The target is the peptidase C58 YopT-type domain-containing protein from Bradyrhizobium, possibly a single domain of it.

Target sequence: MEEAGLEPAGEEKRFAFGKSSNVKSMVNEINEDGSNHLLSLYFAEGGAHTVATSASNGTTTLFDPNYGEFTVRSDPDQMASLLQSLANRYRNPNGQHLSTITTQRMQ

Starting nanobody (VHH), numbered sequentially along the chain: EVQLQASGGGLVQAGGSLRLSCAASGSSGMVYIMAWYRQSPGKERELVAKSFFKRTKYADSVKGRFTISNDAAKNTVDLQMNSLKPEDTAVYYCNARVFKPRGYSSVNSDVWGQGTQVTVSS

Backbone model:
């Protein structure tokens, strides 16, 4: 019987959002089938905001308490595009520039 | 600080239903898990159900009878309890886990609501 990922597991990992190799590494982790994560978005101006992700059956769903749910194929380009779209929403009109994302695996 | 307010307990005959509700309020951090625990006199508090986003976990003794659901817009989690049995009699507690991002040393904390009595008569 498979359990949902409901407990934090391991240490938070840190990714620079402005570096493509970091983004690729992060999205590959988020897209791992069966995985669940908390993602904390850190802004250059200060402050942070946390979203949740769940990957299953070839799709990854992201839940942002501010903007709702988004589902894409568990594909690096689509996931990176979704994250860029979220970054844009925080940049315009709020003026917040996403600089670092951390991930916390839920198991 | 996050605060939890639970409601919906009471007395019901065996086979009946009750719906518990827990509302989270306050600011600071993300409530990422909402859960219901219960405690009978002389026993340890036990997990009844918990949810993370779209994922749920239930105690074996309540599977198929209880359903946990959340409403992100209302910041609430409900526990629908059907086919109640006398052994479900307990004080039910709402619990939230709150994640506060802090760079390299983020904080996880538990918040507990007031208990609500559920009594199931034969």
């Amino acid at each position: 019987m498979e359990e949902a990922g409901l407990e934090p597991a391991g240490e938070e990992k840190r990714f620079a959002f402005g570096k493509s190799s970091n983004v690729k590494s992060m999205v590959n982790e988020i897209n791992e089938d069966g995985s669940n994560h908390l993602l904390s978005l850190y802004f250059a101006e200060g402050g942070a905001h946390t979203v949740a992700t769940s990957a299953s059956n070839g799709t990854t769903t992201l839940f942002d308490p501010n903007y709702g749910e988004f589902t894409v194929r568990s594909d690096p380009d689509q996931m990176a595009s979704l994250l860029q779209s979220l970054a844009n929403r925080y940049r315009n009109p709020n003026g917040q520039h996403l600089s670092t994302i951390t991930t916390q695996r839920m198991q | 600080e996050v605060q939890l307010q639970a409601s919906g307990g009471g007395l019901v005959q065996a086979g009946g239903s009750l719906r518990l509700s827990c509302a989270a309020s306050g600011s600071s951090g993300m409530v990422y898990i909402m859960a219901w625990y219960r405690q009978s006199p002389g026993k340890e508090r036990e997990l009844v159900a918990k949810s993370f986003f779209k994922r749920t976990k239930y105690a074996d003794s309540v599977k198929g009878r209880f359903t946990i659901s959340n409403d992100a817009a209302k910041n609430t989690v409900d526990l629908q309890m059907n086919s109640l049995k006398p052994e479900d009699t307990a004080v039910y507690y709402c619990n939230a886990r709150v994640f506060k991002p802090r760079g390299y040393s983020s904080v996880n904390s538990d918040v507990w609501g007031q208990g609500t009595q559920v009594t199931v008569s034969s």

All structures and effects on binding described here are computed predictions, and none has been tested by experiment.

Trial 1 makes F52L + R97N in the starting binder, and predicted affinity is about the same. In CDR2, F52 lies against target L6, N36, L38, A52 and M106, of which the smaller leucine keeps only L6. In CDR3, the neutral N97 gives up the salt bridge to target E7. The pose shifts and brings binder V31 against target T50 and P65, which may offset the losses. The start remains the running best.

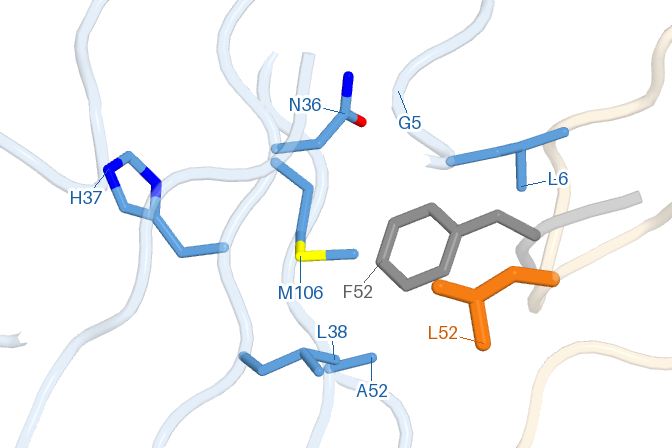
F52L near target L6, N36, L38, A52 and M106, with the old side chain gray, the new one orange and target residues blue. These views use one predicted model apiece and draw its polar contacts as dashes; the text goes by what most predictions agree on, which may be fewer bonds.

With M30L + F99Y, trial 2 is predicted to bind more weakly. L30 in CDR1 touches target T50 and P65, as methionine does. Y99 in CDR3 keeps the contacts with target L38 and T50, reaches Q104 and adds a hydrogen bond to E12. These contacts do not explain the decline, and neither change is kept.

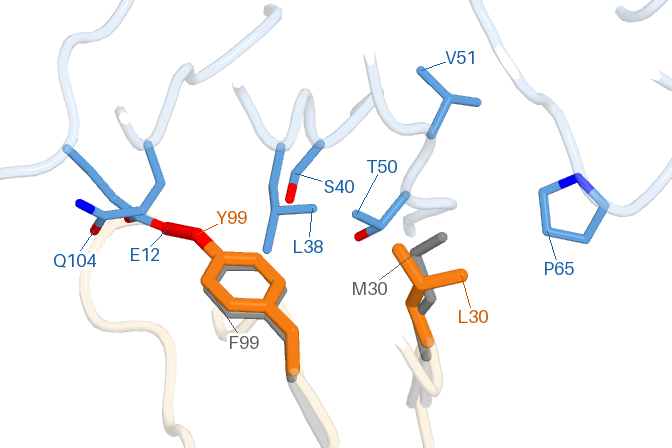
F99Y and M30L with target E12, L38, T50, P65 and Q104.

In trial 3, F52Y + F99E is expected to reduce affinity greatly. The model cannot place this binder reliably, so its new contacts are unknown. Glutamate replaces a ring that covers target L38 and T50 with a negative charge near target E12. Repulsion is plausible, but its effect cannot be separated from that of F52Y.

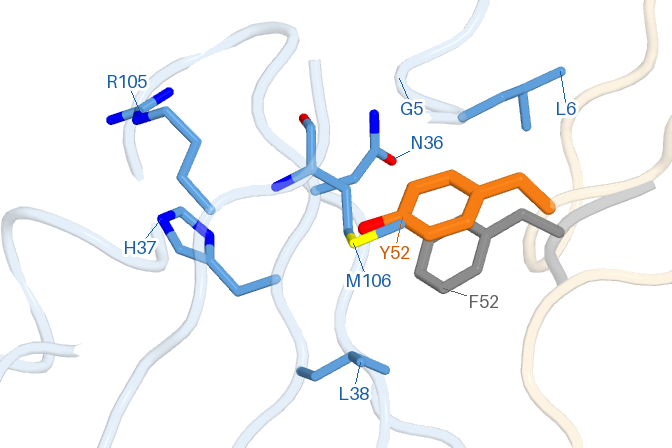
F52Y laid onto the earlier design's pose, near target L6, N36, L38 and M106.

Trial 4, R97K + N108R in CDR3, leaves predicted binding essentially unchanged. K97 only grazes target E7, where arginine forms a salt bridge. R108 turns a marginal contact with target P8 into a steady one and hydrogen-bonds to Q104. Loss and gain may cancel, and the start is retained.

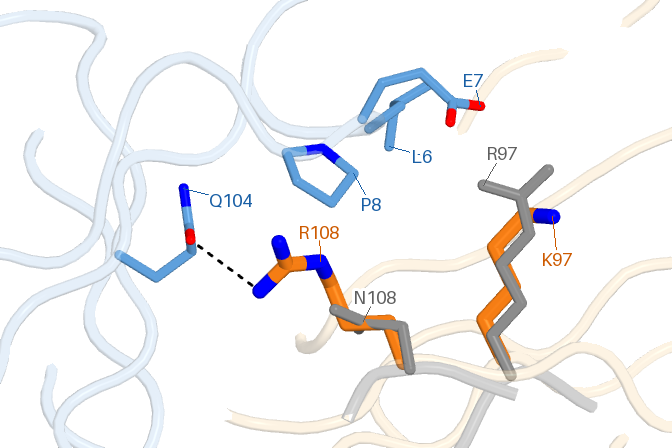
N108R and R97K beside target E7, P8 and Q104.

Trial 5 combines M30F in CDR1 with S105Y + S106A in CDR3, and predicted affinity decreases sharply. No dependable pose emerges. Alanine cannot make the hydrogen bond from S106 to target E12, while tyrosine adds bulk at a position with no steady target contact. Any of the three changes could be responsible.

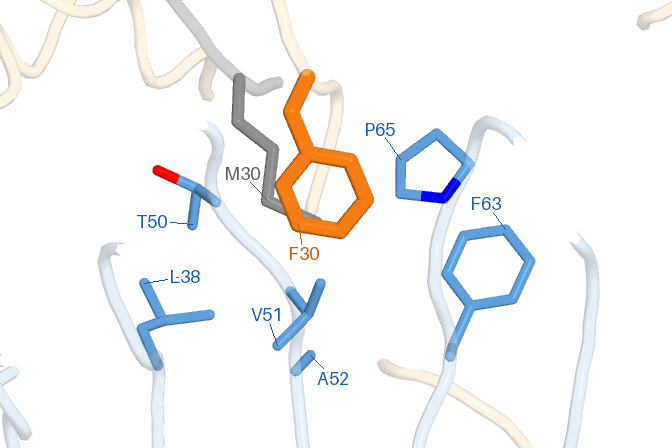
M30F among target L38, T50, A52, F63 and P65.

F52Y + K54I + N108D, in trial 6, gives a poorer predicted binder. Its placement is also uncertain. Isoleucine cannot preserve the salt bridge from K54 in CDR2 to target E69, and D108 brings an acid toward the target's acidic N-terminal stretch. Less favorable charge pairing is one possible reason.

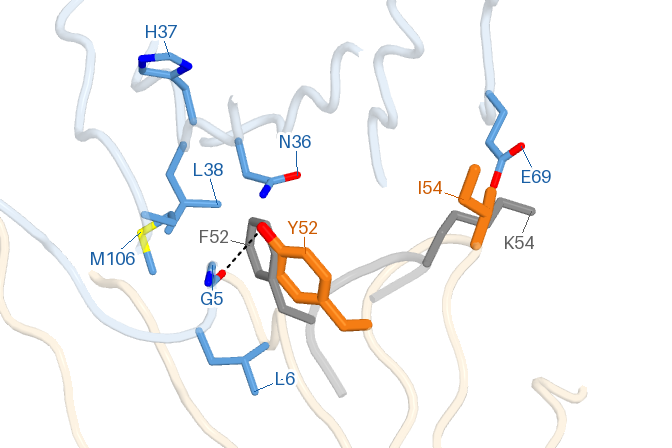
F52Y and K54I with target L6, N36, L38, E69 and M106.

For F52Y + R102K in trial 7, predicted affinity holds roughly level. Y52 keeps only target L6 and N36 from the phenylalanine's patch. Binder F53 loses target S54, T61 and E69 but meets A52, and binder R55 gains a salt bridge to target E3. K102 in CDR3 preserves the hydrogen bond to target Y42, as suits a bond made through the backbone. Tyrosine at 52 can evidently be tolerated, so it alone probably does not explain trials 3 and 6. The running best is still the start.

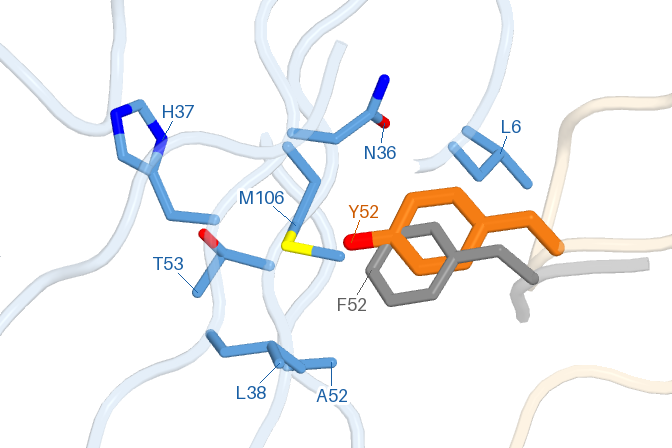
F52Y beside target L6, N36, L38 and A52.

Trial 8 brings R97Q + F99I + S106N into CDR3 and is predicted to bind far more weakly. The model settles on no trustworthy arrangement. The changes remove the charge that pairs with target E7, the ring over L38 and T50, and the hydroxyl that bonds to E12. Disturbing these together may leave the loop poorly anchored.

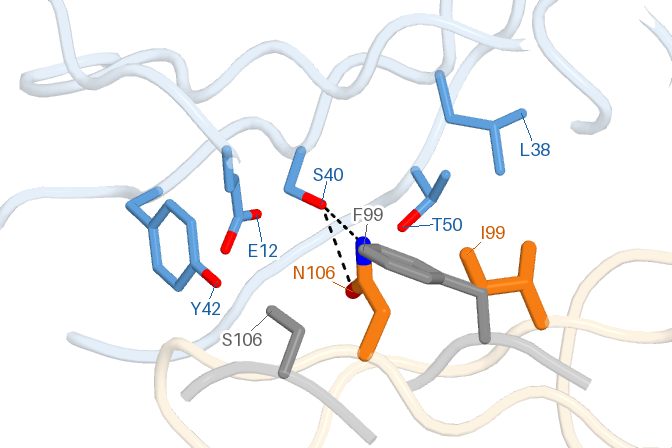
F99I and S106N near target E12, L38, S40 and T50.

Trial 9 tests K54R + R55N + P101H, and predicted binding is much weaker. In the start, CDR2 residues K54 and R55 bond to target E69 and N36 respectively, and P101 in CDR3 rests against target Y42 and A48. The variant has no reliable pose to show what becomes of these contacts or which change does the harm.

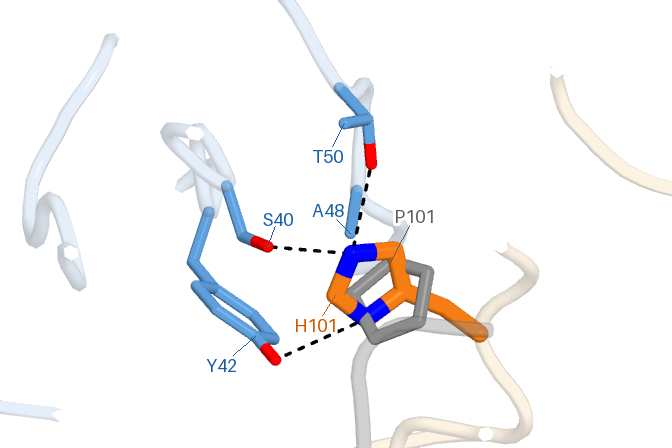
P101H near target S40, Y42, A48 and T50.

In trial 10, M30F + R55D is expected to enhance affinity greatly. Where methionine touches only target T50 and P65, F30 also reaches L38, V51, A52 and F63. A broad ring seems well suited to this largely nonpolar strand surface. D55 keeps a hydrogen bond to target N36 and settles against it and L6, while binder K50 gains a bond to the backbone of target G5.

The two changes share the credit, though M30F was also present in trial 5 and evidently depends on what accompanies it. Both are carried forward in the new running best.

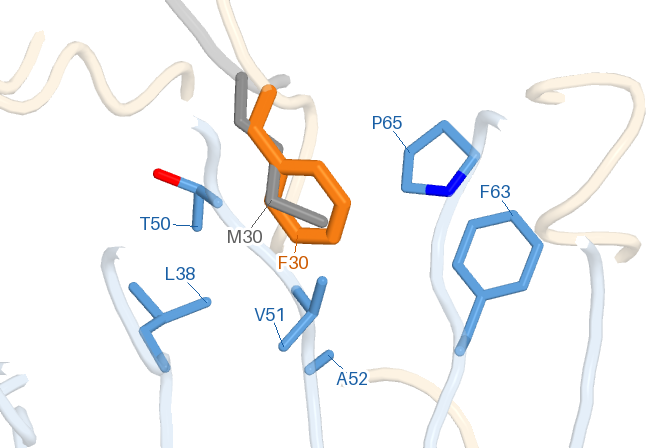
M30F with target L38, T50, V51, A52, F63 and P65.

Trial 11 adds K54R + F99R + P101H, and predicted affinity increases. R99 keeps the contacts with target L38 and T50, forms a salt bridge with E12 and hydrogen-bonds to S40 and Q104. Arginine plausibly fits because its long stem covers the nonpolar surface while its charged tip reaches the polar rim.

H101 lies against target S40, A48 and H49 and hydrogen-bonds to Y42 and T50, which proline's side chain cannot do. R54 keeps the salt bridge to target E69 and trades contact with S54 for T61. Binder Y104 takes over from G103 in bonding to target Y42 and also bonds to R14. No change is isolated, but K54R and P101H, both in trial 9, can work in this setting. This design becomes the running best.

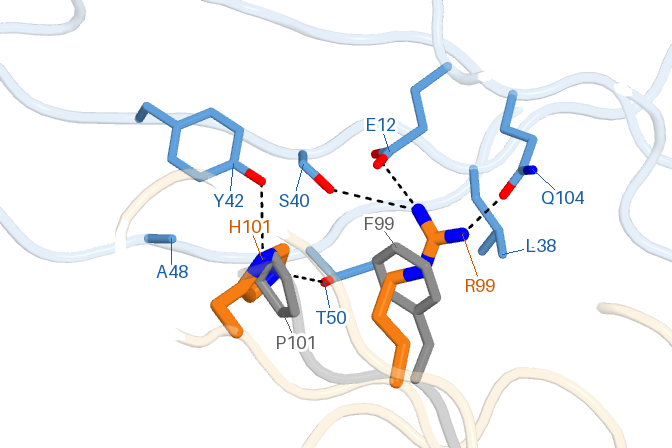
P101H and F99R with target E12, L38, S40, Y42, A48, T50 and Q104.

With F53L + D110E, trial 12 is predicted to bind more tightly. L53 in CDR2 keeps target S54, T61 and F63, leaves E69 and gains A52 and T53, suggesting that the smaller side chain sits closer to the strand. Binder R54 exchanges its salt bridge to target E69 for hydrogen bonds to S56, and H101 loses its bond to target Y42. Position 110 in CDR3 has no steady target contact before or after, so F53L is the likelier cause, though it is not tested alone. Both changes join the running best.

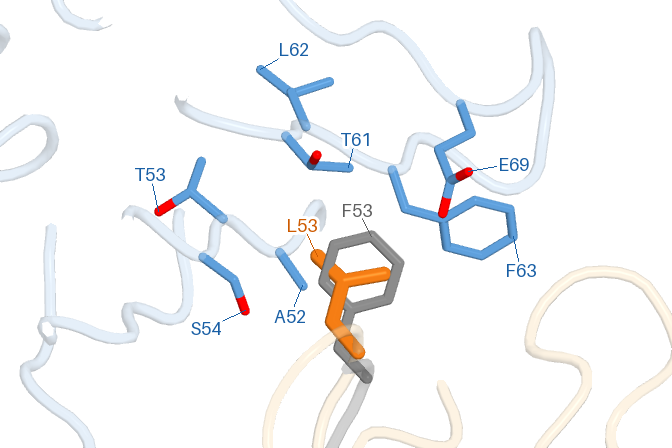
F53L among target A52, T53, S54, T61, F63 and E69.

Trial 13, F30Y + L53F + R99H, is a much poorer predicted binder. Y30 keeps most of the phenylalanine's contacts but loses target V51. F53 returns to target E69 and leaves T53. H99 still covers target L38 and T50 and bonds to T50, but loses the links to E12, S40 and Q104, probably because it is shorter and mostly uncharged. Binder R54 regains its salt bridge to target E69, which does not rescue the design.

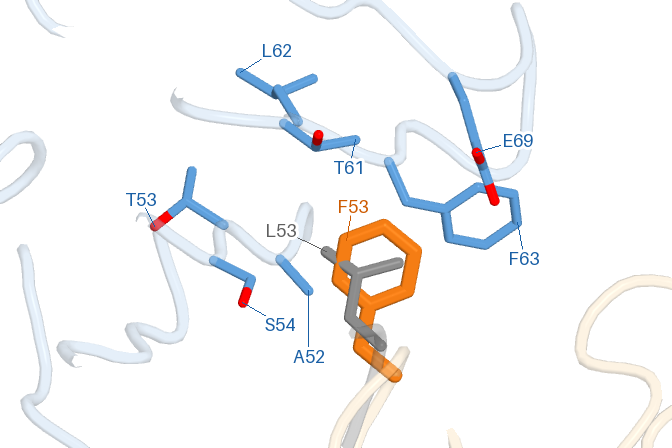
L53F with target A52, T53, S54, T61, F63 and E69.

Predicted affinity for F30I + R99L, in trial 14, decreases steeply. I30 touches only target F63 and P65, losing the rest of the ring's patch. L99 retains only target T50 and has no polar group for E12, S40 or Q104. Both positions lose target L38, so hydrophobic character alone seems insufficient without the right shape and reach.

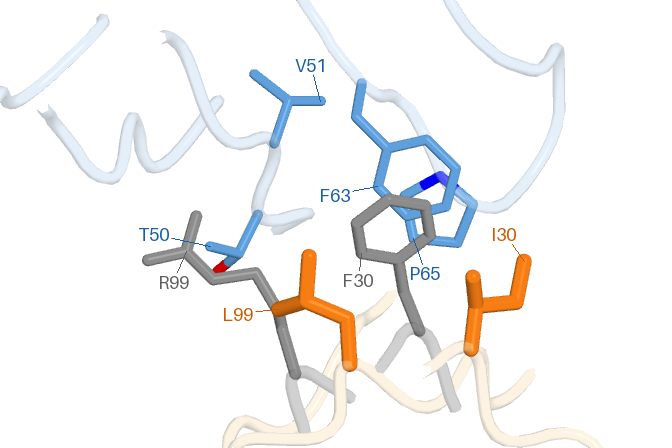
F30I and R99L near target T50, V51, F63 and P65, with the old binder laid onto the new pose.

Trial 15 makes F30W + K50H + Y58H, which is expected to reduce affinity substantially. Despite its size, W30 loses target L38 and V51. In CDR2, H50 still touches target L6 but lacks the lysine's salt bridge to E7 and hydrogen bonds to the G5 and L6 backbone. H58 only brushes target M1, where tyrosine has no steady contact. A poorer fit at 30 and the missing charge at 50 may both contribute.

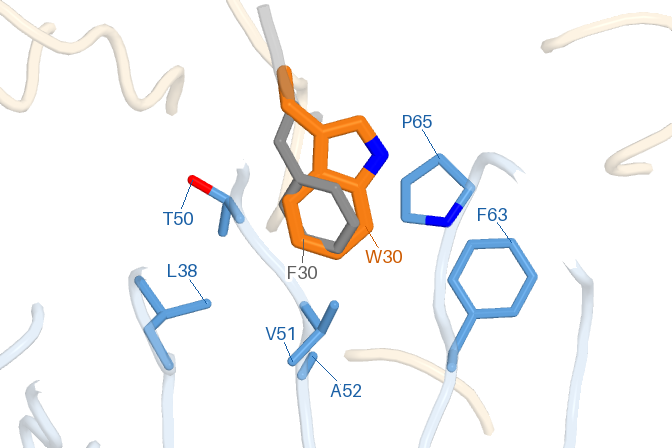
F30W against target L38, T50, V51, A52, F63 and P65.

With L53K + S106Y in trial 16, predicted binding is far weaker. K53 keeps only target F63, and binder R54 loses its hydrogen bonds to target S56. Y106 preserves the bond to target E12 and adds one to Q104. The visible losses center on CDR2, suggesting that a charged side chain suits the leucine's site poorly.

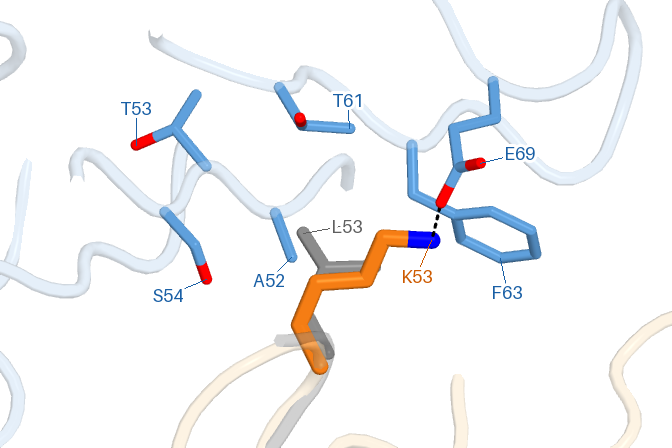
L53K near target A52, T53, S54, T61 and F63.

Trial 17 introduces I33Y + F52Y and is predicted to bind much more weakly. Y33 in CDR1 keeps target L6 but exchanges M106 for G5. Y52 hydrogen-bonds to the backbone of target H37 and T53, yet loses its contacts with L38, A52 and M106. Binder F30 also loses target L38 and V51. Since F52Y is tolerated in trial 7, the cost may come from I33Y or from crowding in this changed interface.

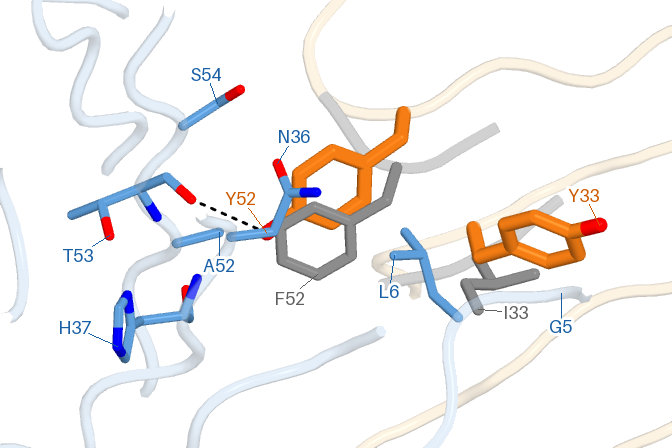
F52Y and I33Y with target G5, L6, N36, H37, A52 and T53.

The best design overall comes from trial 12. It carries M30F + F53L + K54R + R55D + F99R + P101H + D110E and is a far better predicted binder than the start, with a confidently modeled interface.

Final sequence: EVQLQASGGGLVQAGGSLRLSCAASGSSGFVYIMAWYRQSPGKERELVAKSFLRDTKYADSVKGRFTISNDAAKNTVDLQMNSLKPEDTAVYYCNARVRKHRGYSSVNSEVWGQGTQVTVSS

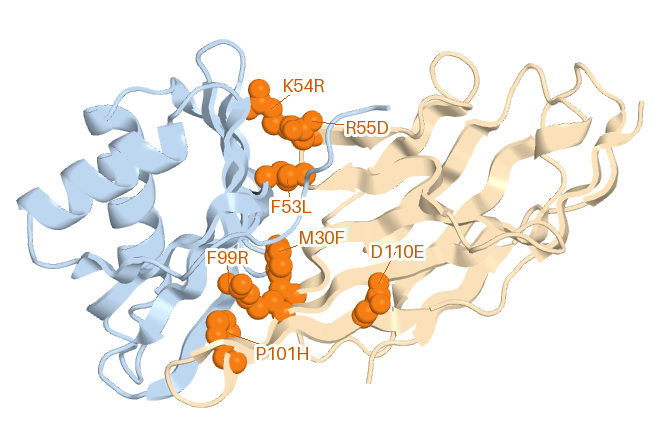
The final complex, with the target pale blue, the binder pale orange and side chains that differ from the start as orange spheres.

The predictions favor a binder that covers the target's exposed strands with well-fitted nonpolar side chains and bonds to the polar residues around them. At binder position 30, phenylalanine gives the broadest coverage, spanning target L38, T50, V51, A52, F63 and P65. F52, Y32 and I33 extend that cover toward target L6 and M106, although the start tolerates other residues at 52. Position 53 favors a compact hydrophobic side chain such as leucine against target A52 to S54, T61 and F63.

At the rim, the predictions favor a long, positive arginine at 99, reaching target E12, S40 and Q104, together with histidine at 101 bonding to target T50. Binder K50 and R97 pair with target E7, R54 bonds to target S56, T59 and T61, and D55 to target N36. The backbone of binder Y104 holds target R14 and Y42, and S106 bonds to target E12. A salt bridge to target E69 appears dispensable.

The changes to avoid, each seen only in combinations with weaker predicted binding, are aliphatic or larger aromatic replacements for F30, tyrosine at 33, histidine at 50, lysine at 53, and acidic or shorter side chains in place of R99. An added hydrogen bond does not by itself make a better predicted binder, particularly when the variant gives up nonpolar contact with the strands.